Reading an antibody interface on a WG repeat protein

A loop aspartate, met by two neighbouring antibody lysines, was the most distinctive residue of this site on a WG repeat-containing protein from Sphingobacterium. Beside it lay strands bearing small and aliphatic side chains. The binder was an antibody Fv. All structures and binding effects described here were model predictions, and experiments might show otherwise.

Target sequence: MISITEEPNLFLASKGGKYGYLDGQGKVAIPFIYSGATSFSDGVASVSLADSDDVILINTKGERVEIDAAAEATDII

Starting Fv: VH: EVQLVQSGRGLVRPGGSLRLSCAASGFTFSNYGMSWVRQGPGMGLEWVSTIYPRVRIAYYVDSVKGRFTISRDNSKDTLFLHMTSLRAEDTAVYYCAKLLERGLSGRYFDSWGQGTLVTVSS VL: DIVMTQSPSTLSASVGDRVTITCRASQSSKKSLAWYQQKPGKAPKLLMYKISNLHTGVPSRFSGSGSGTEFTLTISSLQTDDFATYYCQKESFLTITFGPGTKVEIK

Structure prediction before any mutation:
């Protein structure tokens, strides 16, 4: 079988000054809760919450993903 | 001692392309994010782009999106800036810079290269 | 987009003077602020990060303070090595913005 990475096509959108993501049918896939956001690239997007300046990475399910462990043991996550 | 030694081509016509490079030593390159910062003649500093280690995450100032590509080769401790569709307003000294902290923490530039002048003119 | 301003744009001072440089952001952000020193023909040098943390090797006569949209860099007793241009830097989400600079000149 050809290994095909099937990603949901999620589209960055804004509503009421917050960012979220819609699916290909225009349905809300990830809620409008982020004060900053990028489009997905390779299944990952960069986002920030309004009450935090920290940038985090999320997957297409809206779940936080961590930077590679090689970002060193001394980094506080 | 951290050293960032820059090279690259300095003169190009509008619409042209250039590739800048920045060779790093004195630290574990693959552990730190790297950035490009430019300074136009007689002007202040402008952040251009940041790339993080080991992940394909890069950020750009809006004015260069779609024209510039930041990249790194962790096996050669080298940072690159691939510039295309160059405009007169891209004329500047381009500095490479090392981020002080690892991860997605705040971006502070604790070590800088010597700068590379890029002139975009007819 | 965040807009940074600095005041004054140019400052004339003598050795031994107390110097205060102000940086203002157009929007409040919890992202920290940094200060850089640049001398003509040279790359910038990090002075302070996270508003008030002195970078390694920077003399203790430098200090920083501020919150919200207004931040200051203070040099308690200006030395000959301190004549330079000073830039503040702040983040907004993924964008980094520098202030336009404050040039500190010999009086």
């Amino acid at each position: 079988m050809i290994s095909i990475t099937e990603e949901p096509n999620l589209f960055l959108a804004s509503k009421g000054g917050k960012y979220g993501y819609l699916d290909g049918q225009g349905k809300v896939a990830i809620p409008f809760i982020y004060s900053g956001a990028t489009s997905f690239s390779d299944g990952v997007a960069s986002v920030s919450l309004a009450d935090s300046d920290d940038v985090i990475l999320i997957n297409t399910k809206g779940e936080r993903v961590e930077i590679d462990a090689a970002a060193e043991a001394t980094d506080i996550i | 001692e951290v050293q960032l030694v820059q090279s690259g081509r300095g003169l190009v016509r509008p619409g042209g392309s250039l590739r800048l490079s920045c060779a790093a030593s004195g630290f574990t390159f693959s552990n730190y994010g790297m950035s490009w910062v430019r300074q136009g003649p007689g002007m202040g500093l402008e952040w251009v782009s940041t790339i993080y280690p080991r992940v394909r995450i890069a950020y750009y100032v809006d004015s260069v999106k779609g024209r510039f590509t930041i990249s790194r080769d962790n096996s050669k401790d080298t940072l690159f800036l691939h510039m295309t569709s160059l405009r007169a307003e891209d004329t500047a000294v381009y500095y490479c810079a090392k981020l002080l902290e690892r991860g997605l923490s705040g971006r502070y530039f604790d070590s800088w290269g010597q700068g590379t002048l890029v002139t975009v003119s007819s | 987009d965040i807009v940074m301003t600095q005041s004054p744009s140019t400052l004339s001072a003598s050795v031994g003077d107390r110097v205060t440089i102000t940086c203002r952001a157009s929007q409040s952000s919890k992202k920290s602020l940094a200060w850089y020193q640049q001398k003509p023909g040279k790359a910038p040098k990090l002075l302070m990060y996270k508003i008030s943390n002195l970078h390694t090797g920077v003399p203790s006569r430098f200090s920083g303070s501020g919150s919200g949209t207004e931040f200051t860099l203070t040099i308690s007793s200006l030395q000959t090595d301190d004549f330079a241009t000073y830039y503040c830097q702040k983040e907004s989400f993924l964008t980094i913005t520098f202030g336009p600079g404050t040039k500190v000149e010999i009086k």

Numbering runs sequentially along each chain. Binder residues are marked VH or VL, and unmarked residues belong to the target. Each step was made on, and compared with, the best design so far, called the parent sequence.

Step 1. Once VH R54L and R102Y and VL S29Y and F93G were introduced, the binder was predicted to bind much more loosely. In the parent sequence, VL Phe93 lay across the strand residues Gly36 to Thr38 and Ser46 to Ser48, and reached Val55. Glycine has no side chain to cover that surface, a plausible cost, although the variant could not be placed reliably. It was discarded.

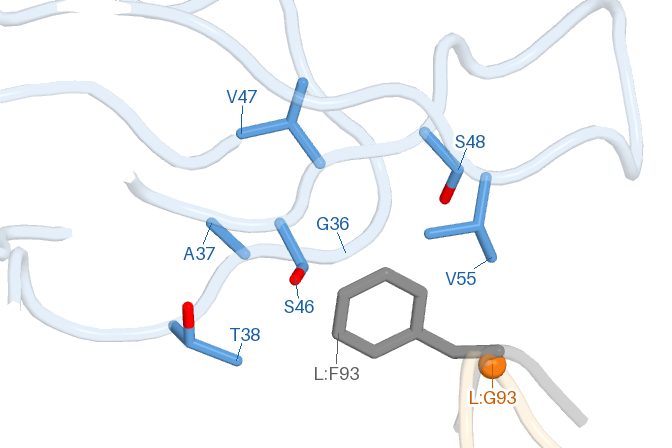
VL F93G laid onto the parent pose near target Gly36 to Thr38 and Ser46 to Ser48, with the old side chain gray, the new residue orange and the target blue. In every panel, a dashed line is a polar contact in that particular model; only those that persist from model to model count as bonds in the text.

Step 2. Our model suggested that VH G103D with VL S29G, K30T and F93Q hindered recognition, so the parent sequence stood. VL Lys30 had rested against Asp53 and made a backbone hydrogen bond to it. The new pose was uncertain, but losing a positive charge there, or trading the VL Phe93 ring for a polar amide, may have hurt.

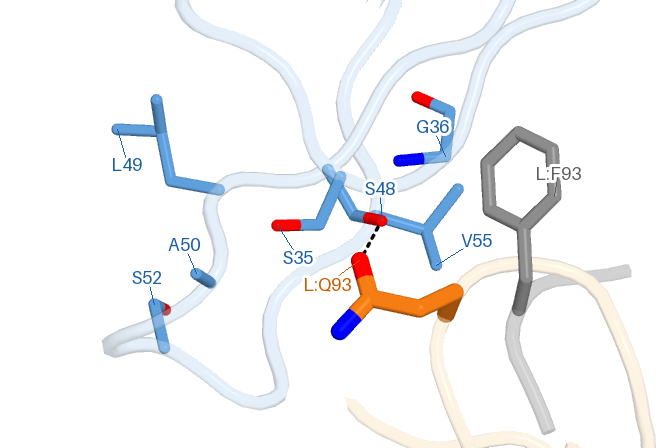
VL F93Q with target Gly36, Ser48, Leu49 and Val55.

Step 3. For VH R102E with VL K30S and L94F, predicted binding was much lower, and the variant was dropped. VL Leu94 had lain against Val55, while VH Arg102 had no consistent partner. No dependable pose emerged. Two mutations made the binder more negative, which probably suited this acidic target poorly, and phenylalanine may have been too bulky beside Val55.

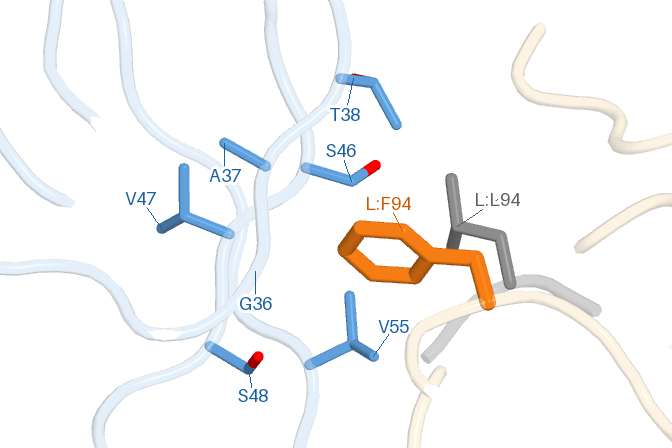
VL L94F with target Thr38, Ser46, Ser48 and Val55.

Step 4. With VH I57W, Y59N and L104F and VL K31P in place, modelled binding was far looser, and none was kept. VH Ile57 had touched Leu57, and VH Leu104 had nestled against Val55, Ile56, Leu57 and Ile67. Hydrogen bonds had joined VH Tyr59 to Ser46 and VL Lys31 to the Asp53 backbone. With so much altered and no trustworthy new pose, the cause remained open.

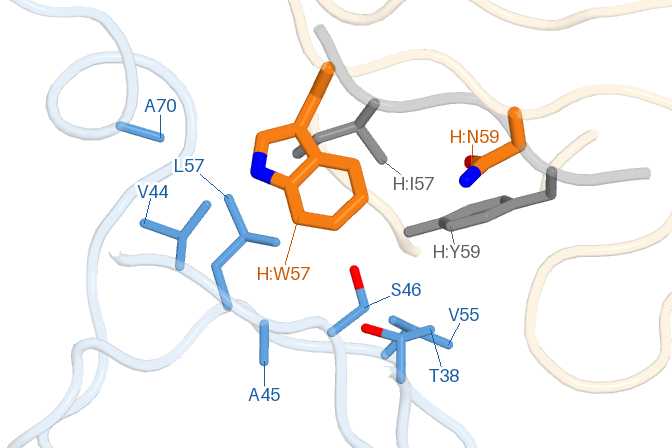
VH I57W and Y59N with target Val44, Ser46, Val55 and Leu57.

Step 5. The model suggested that VH R54P and L104T with VL K31R and F93P greatly hindered recognition. The variant was set aside, its contacts unresolved. It replaced both broad hydrophobic contacts, VH Leu104 and VL Phe93, and its prolines may also have distorted CDR-H2 and CDR-L3 by restricting the backbone.

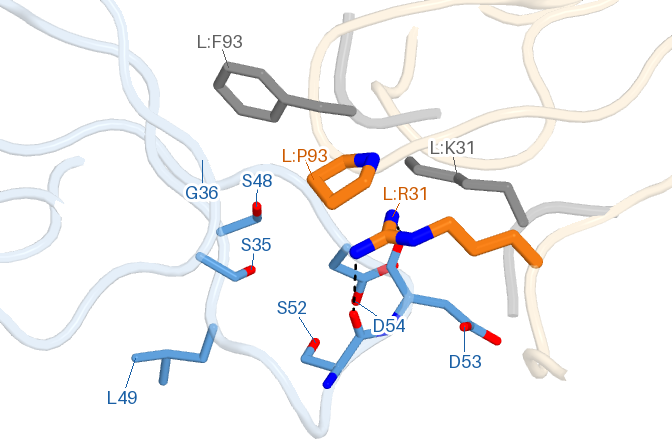
VL F93P and K31R with target Gly36, Ser48, Ser52 and Asp53.

Step 6. For VH R54I with VL K31R and L94M, computed binding was lower, leaving the parent sequence unchanged. The VL mutations preserved charge near Asp53 and hydrophobicity near Val55, whereas the VH mutation removed a positive neighbour of Asp68. That loss was a reasonable suspect, though no reliable pose supported it.

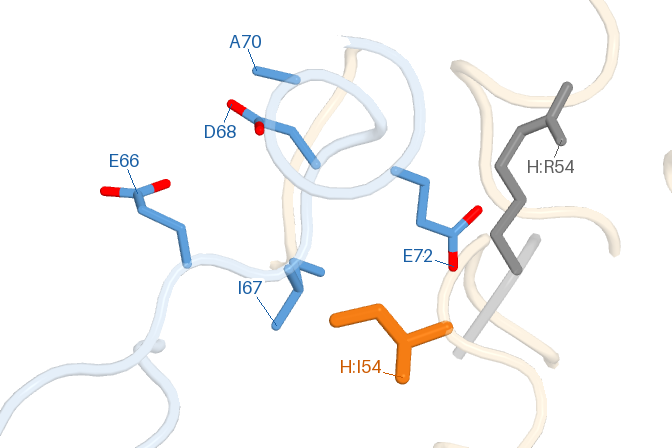
VH R54I with target Ile67, Asp68 and Ala70.

Step 7. Once VH G103S and L104G and VL F93S were made, the binder was expected to bind far more loosely, and they were rejected. VH Gly103 had made no lasting contact, but VH Leu104 and VL Phe93 had both met Val55 and the nearby strands. Their small replacements presumably buried less surface, although the new arrangement was unclear.

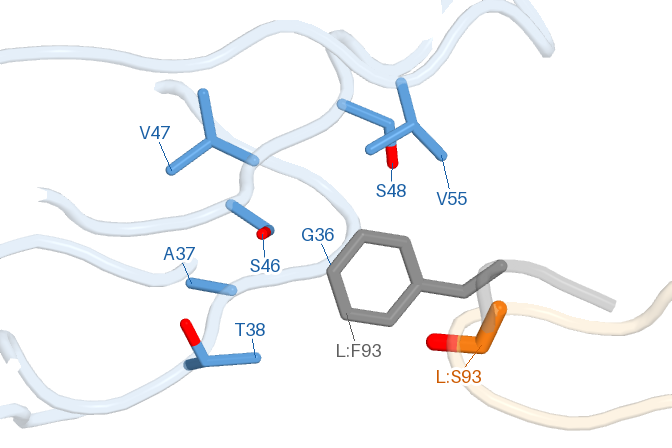
VL F93S laid onto the parent pose, with target Gly36 to Thr38, Ser46 to Ser48 and Val55.

Step 8. Our model suggested that VH G106T and Y108F with VL E91N enhanced recognition, and this became the parent sequence. Direct contacts explained little: none of the old residues had a steady partner, and of the new ones only VH Thr106 grazed Asp53. Elsewhere, VH Tyr52 gained a hydrogen bond to Ser46 and contact with Leu57, while VH Leu104 left Leu57 and Ile67, and VL Lys30 lost its backbone bond to Asp53. Removing a negative charge or stiffening CDR-H3 may have helped.

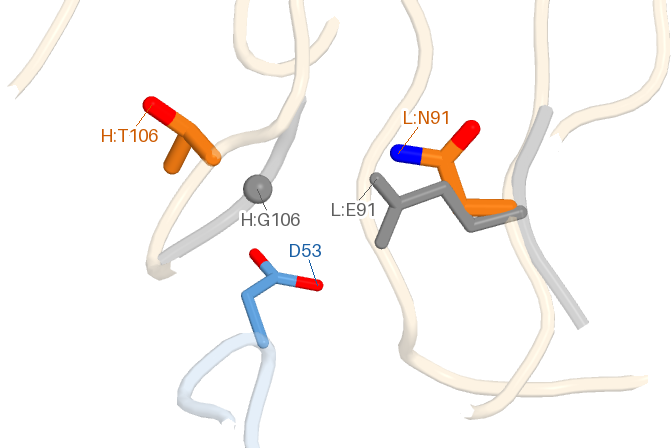
VH G106T and VL E91N near target Asp53, with the old binder laid onto the new pose.

Step 9. For VH R54N and V55A with VL F93S, predicted binding was much lower, so the step 8 design remained. There, VH Arg54 formed a salt bridge with Asp68 and VH Val55 leaned on Ile67. The variant's position was uncertain, but a neutral asparagine could not keep that bridge, and alanine and serine offered less nonpolar surface.

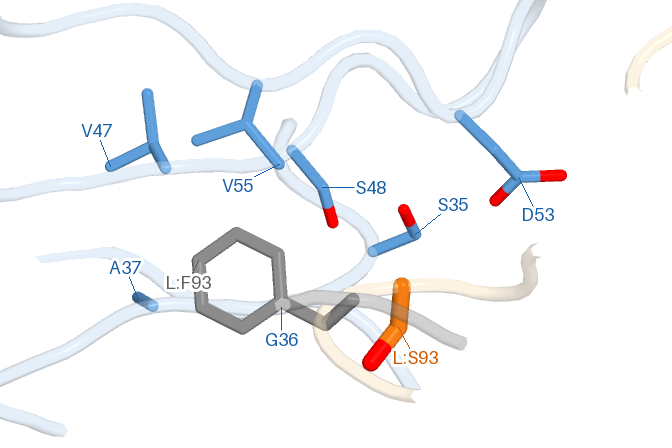
VL F93S with target Gly36, Ala37, Val47 and Ser48.

Step 10. After VH R56N, T106H and R107F and VL F93M were introduced, modelled binding was far looser, and they were not retained. VH Arg56 had contacted Ile77, and VH Arg107 had brushed Asp53 and Val55. No pose was convincing. Two positive charges were gone, and flexible methionine may have been a poor substitute for a flat ring on the strands.

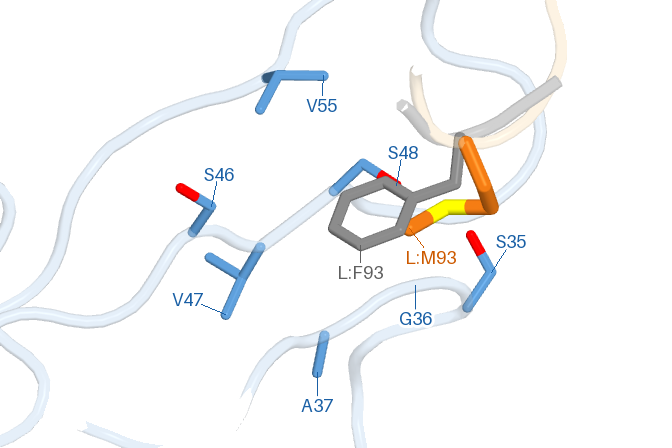
VL F93M laid onto the parent pose, with target Gly36, Ala37 and Ser46 to Ser48.

Step 11. The model suggested that VH Y52H, R56K, I57M and T106R enhanced recognition, and all four entered the parent sequence. VH Met57 reached Val44 as well as Leu57, and VH Arg106 made a backbone hydrogen bond to Asp54. VH His52 kept Leu57 but lost the Ser46 bond, while VH Lys56 only skimmed Ile77. Elsewhere, VH Arg107 bonded to the Asp53 backbone, VH Asn74 met Asp75, VH Tyr59 settled against Ser46, and VL Phe93 left Val55. Wider aliphatic contact and added positive charge by the acidic loop were both plausible contributors.

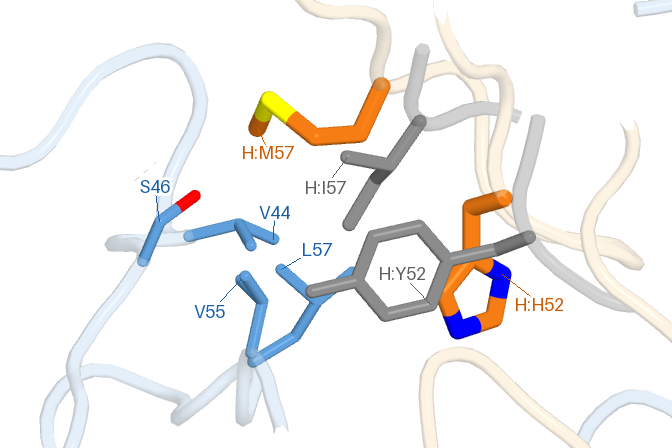
VH Y52H and I57M with target Val44, Ser46, Val55 and Leu57.

Step 12. For VH S30A, R54K and V55L, computed binding was lower, and the parent sequence stayed. VH Ala30 lost serine's faint contact with Ile67, VH Lys54 held Ile67 but no longer Ala70, and VH Leu55 met Val44 instead of Leu57. VH Ile51 and Arg72 also let go of Ile77, breaking a bond between backbones. These losses apparently outweighed a new hydrogen bond from VL Ser32 to Asp53.

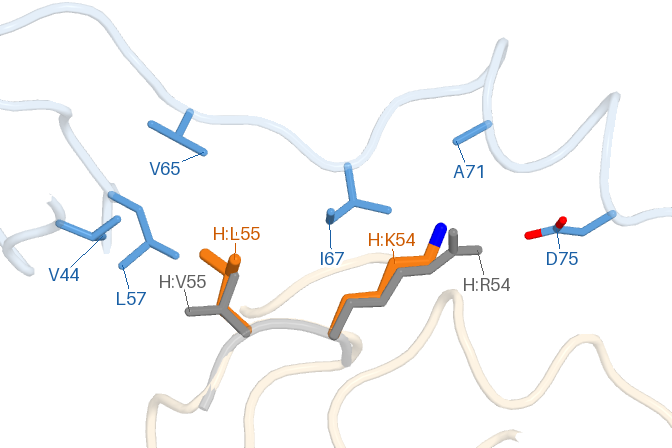
VH R54K and V55L near target Val44, Leu57 and Ile67, with the old binder laid onto the new pose.

Step 13. With VH I51V and G103S and VL F93G installed, the binder was predicted to bind much more loosely, and the variant was discarded. VL Gly93 made a backbone hydrogen bond to Asp53 but gave up all of the ring's strand contacts, probably the main cost. The shorter VH Val51 scarcely reached Ile77, and VH Ser103 lost a light touch on Ile67. New contacts elsewhere, including VL Leu94 with Gly36, did not appear to compensate.

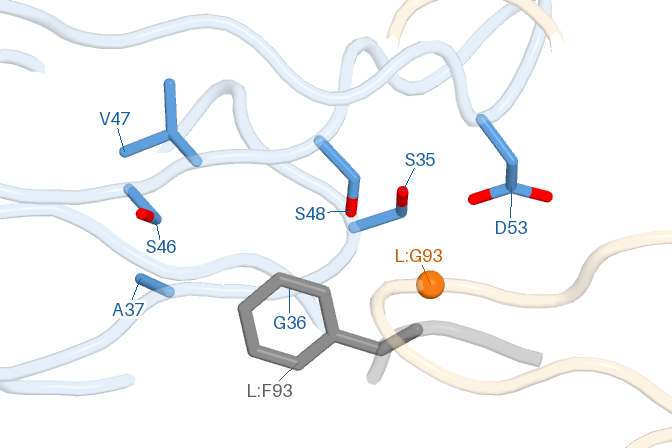
VL F93G with target Gly36, Ala37, Ser46 to Ser48 and Asp53.

Step 14. Our model suggested that VH N31L, I51T and R107S with VL F93T severely hindered recognition, so none was carried forward. Small polar residues replaced VH Ile51 at Ile77, VH Arg107 at Asp53 and Val55, and VL Phe93 on the strands. Several regions may have weakened together, but the variant could not be positioned with confidence.

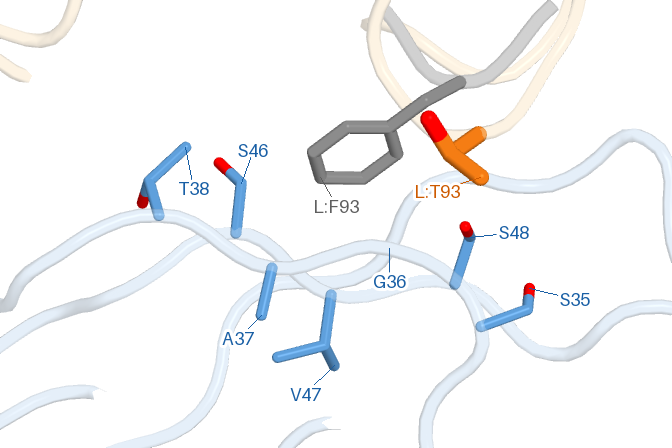
VL F93T with target Gly36 to Thr38 and Ser46 to Ser48.

Step 15. For VH R54K with VL S32T and L94V, predicted binding was lower, and the parent sequence was kept. VL Thr32 retained the backbone bond to Asp53 and added another hydrogen bond to it. However, VH Lys54 again lost Ala70, and VL Val94 hardly reached Val55, suggesting that the extra bond did not repay the lost packing.

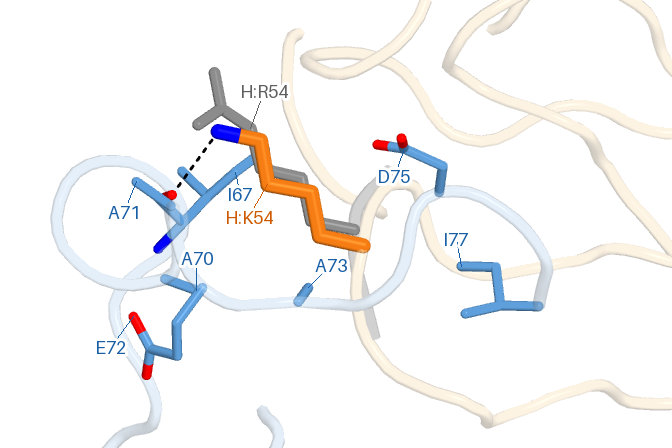
VH R54K with target Ile67, Ala70 and Glu72.

The best design overall came from step 11 and was predicted to bind far better than the start, with moderate confidence in its interface. It carried VH Y52H, R56K, I57M, G106R and Y108F, and VL E91N.

Final Fv: VH: EVQLVQSGRGLVRPGGSLRLSCAASGFTFSNYGMSWVRQGPGMGLEWVSTIHPRVKMAYYVDSVKGRFTISRDNSKDTLFLHMTSLRAEDTAVYYCAKLLERGLSRRFFDSWGQGTLVTVSS VL: DIVMTQSPSTLSASVGDRVTITCRASQSSKKSLAWYQQKPGKAPKLLMYKISNLHTGVPSRFSGSGSGTEFTLTISSLQTDDFATYYCQKNSFLTITFGPGTKVEIK

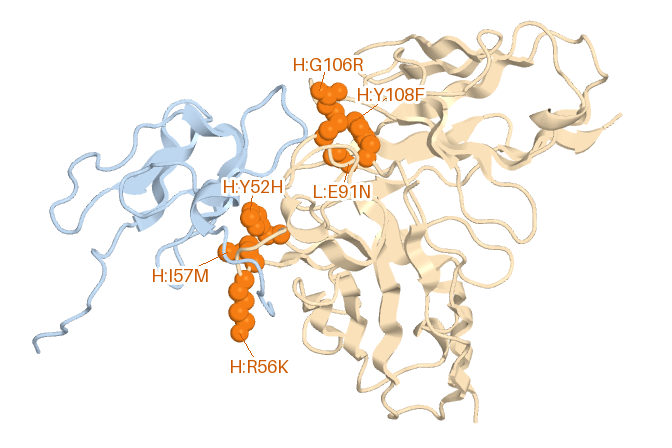
The final complex, with the target pale blue, the binder pale orange and side chains that differ from the start as orange spheres.

The predictions favored a flat aromatic side chain at VL 93, covering the strands around Gly36 and Ser48. They favored leucines at VL 94 and VH 104 against Val55, methionine at VH 57 by Val44 and Leu57, and VH Tyr59 bonded to Ser46. Arginine at VH 54 spanned Ile67 and Ala70, while VH Ile51 and framework residues VH 72 to 74 held the target's tail.

Around the acidic loop at Asp53, the predictions favored positive or neutral hydrogen-bonding partners, including VH Arg106 and Arg107 and VL Lys31, Ser32 and Asn91. VH Arg102 likewise paired with Asp68. The changes to avoid appeared to be removing the VL Phe93 ring, replacing VH Arg54 even with lysine, shrinking hydrophobic contacts and adding negative charge. Because every step combined mutations, each of these preferences remained an inference.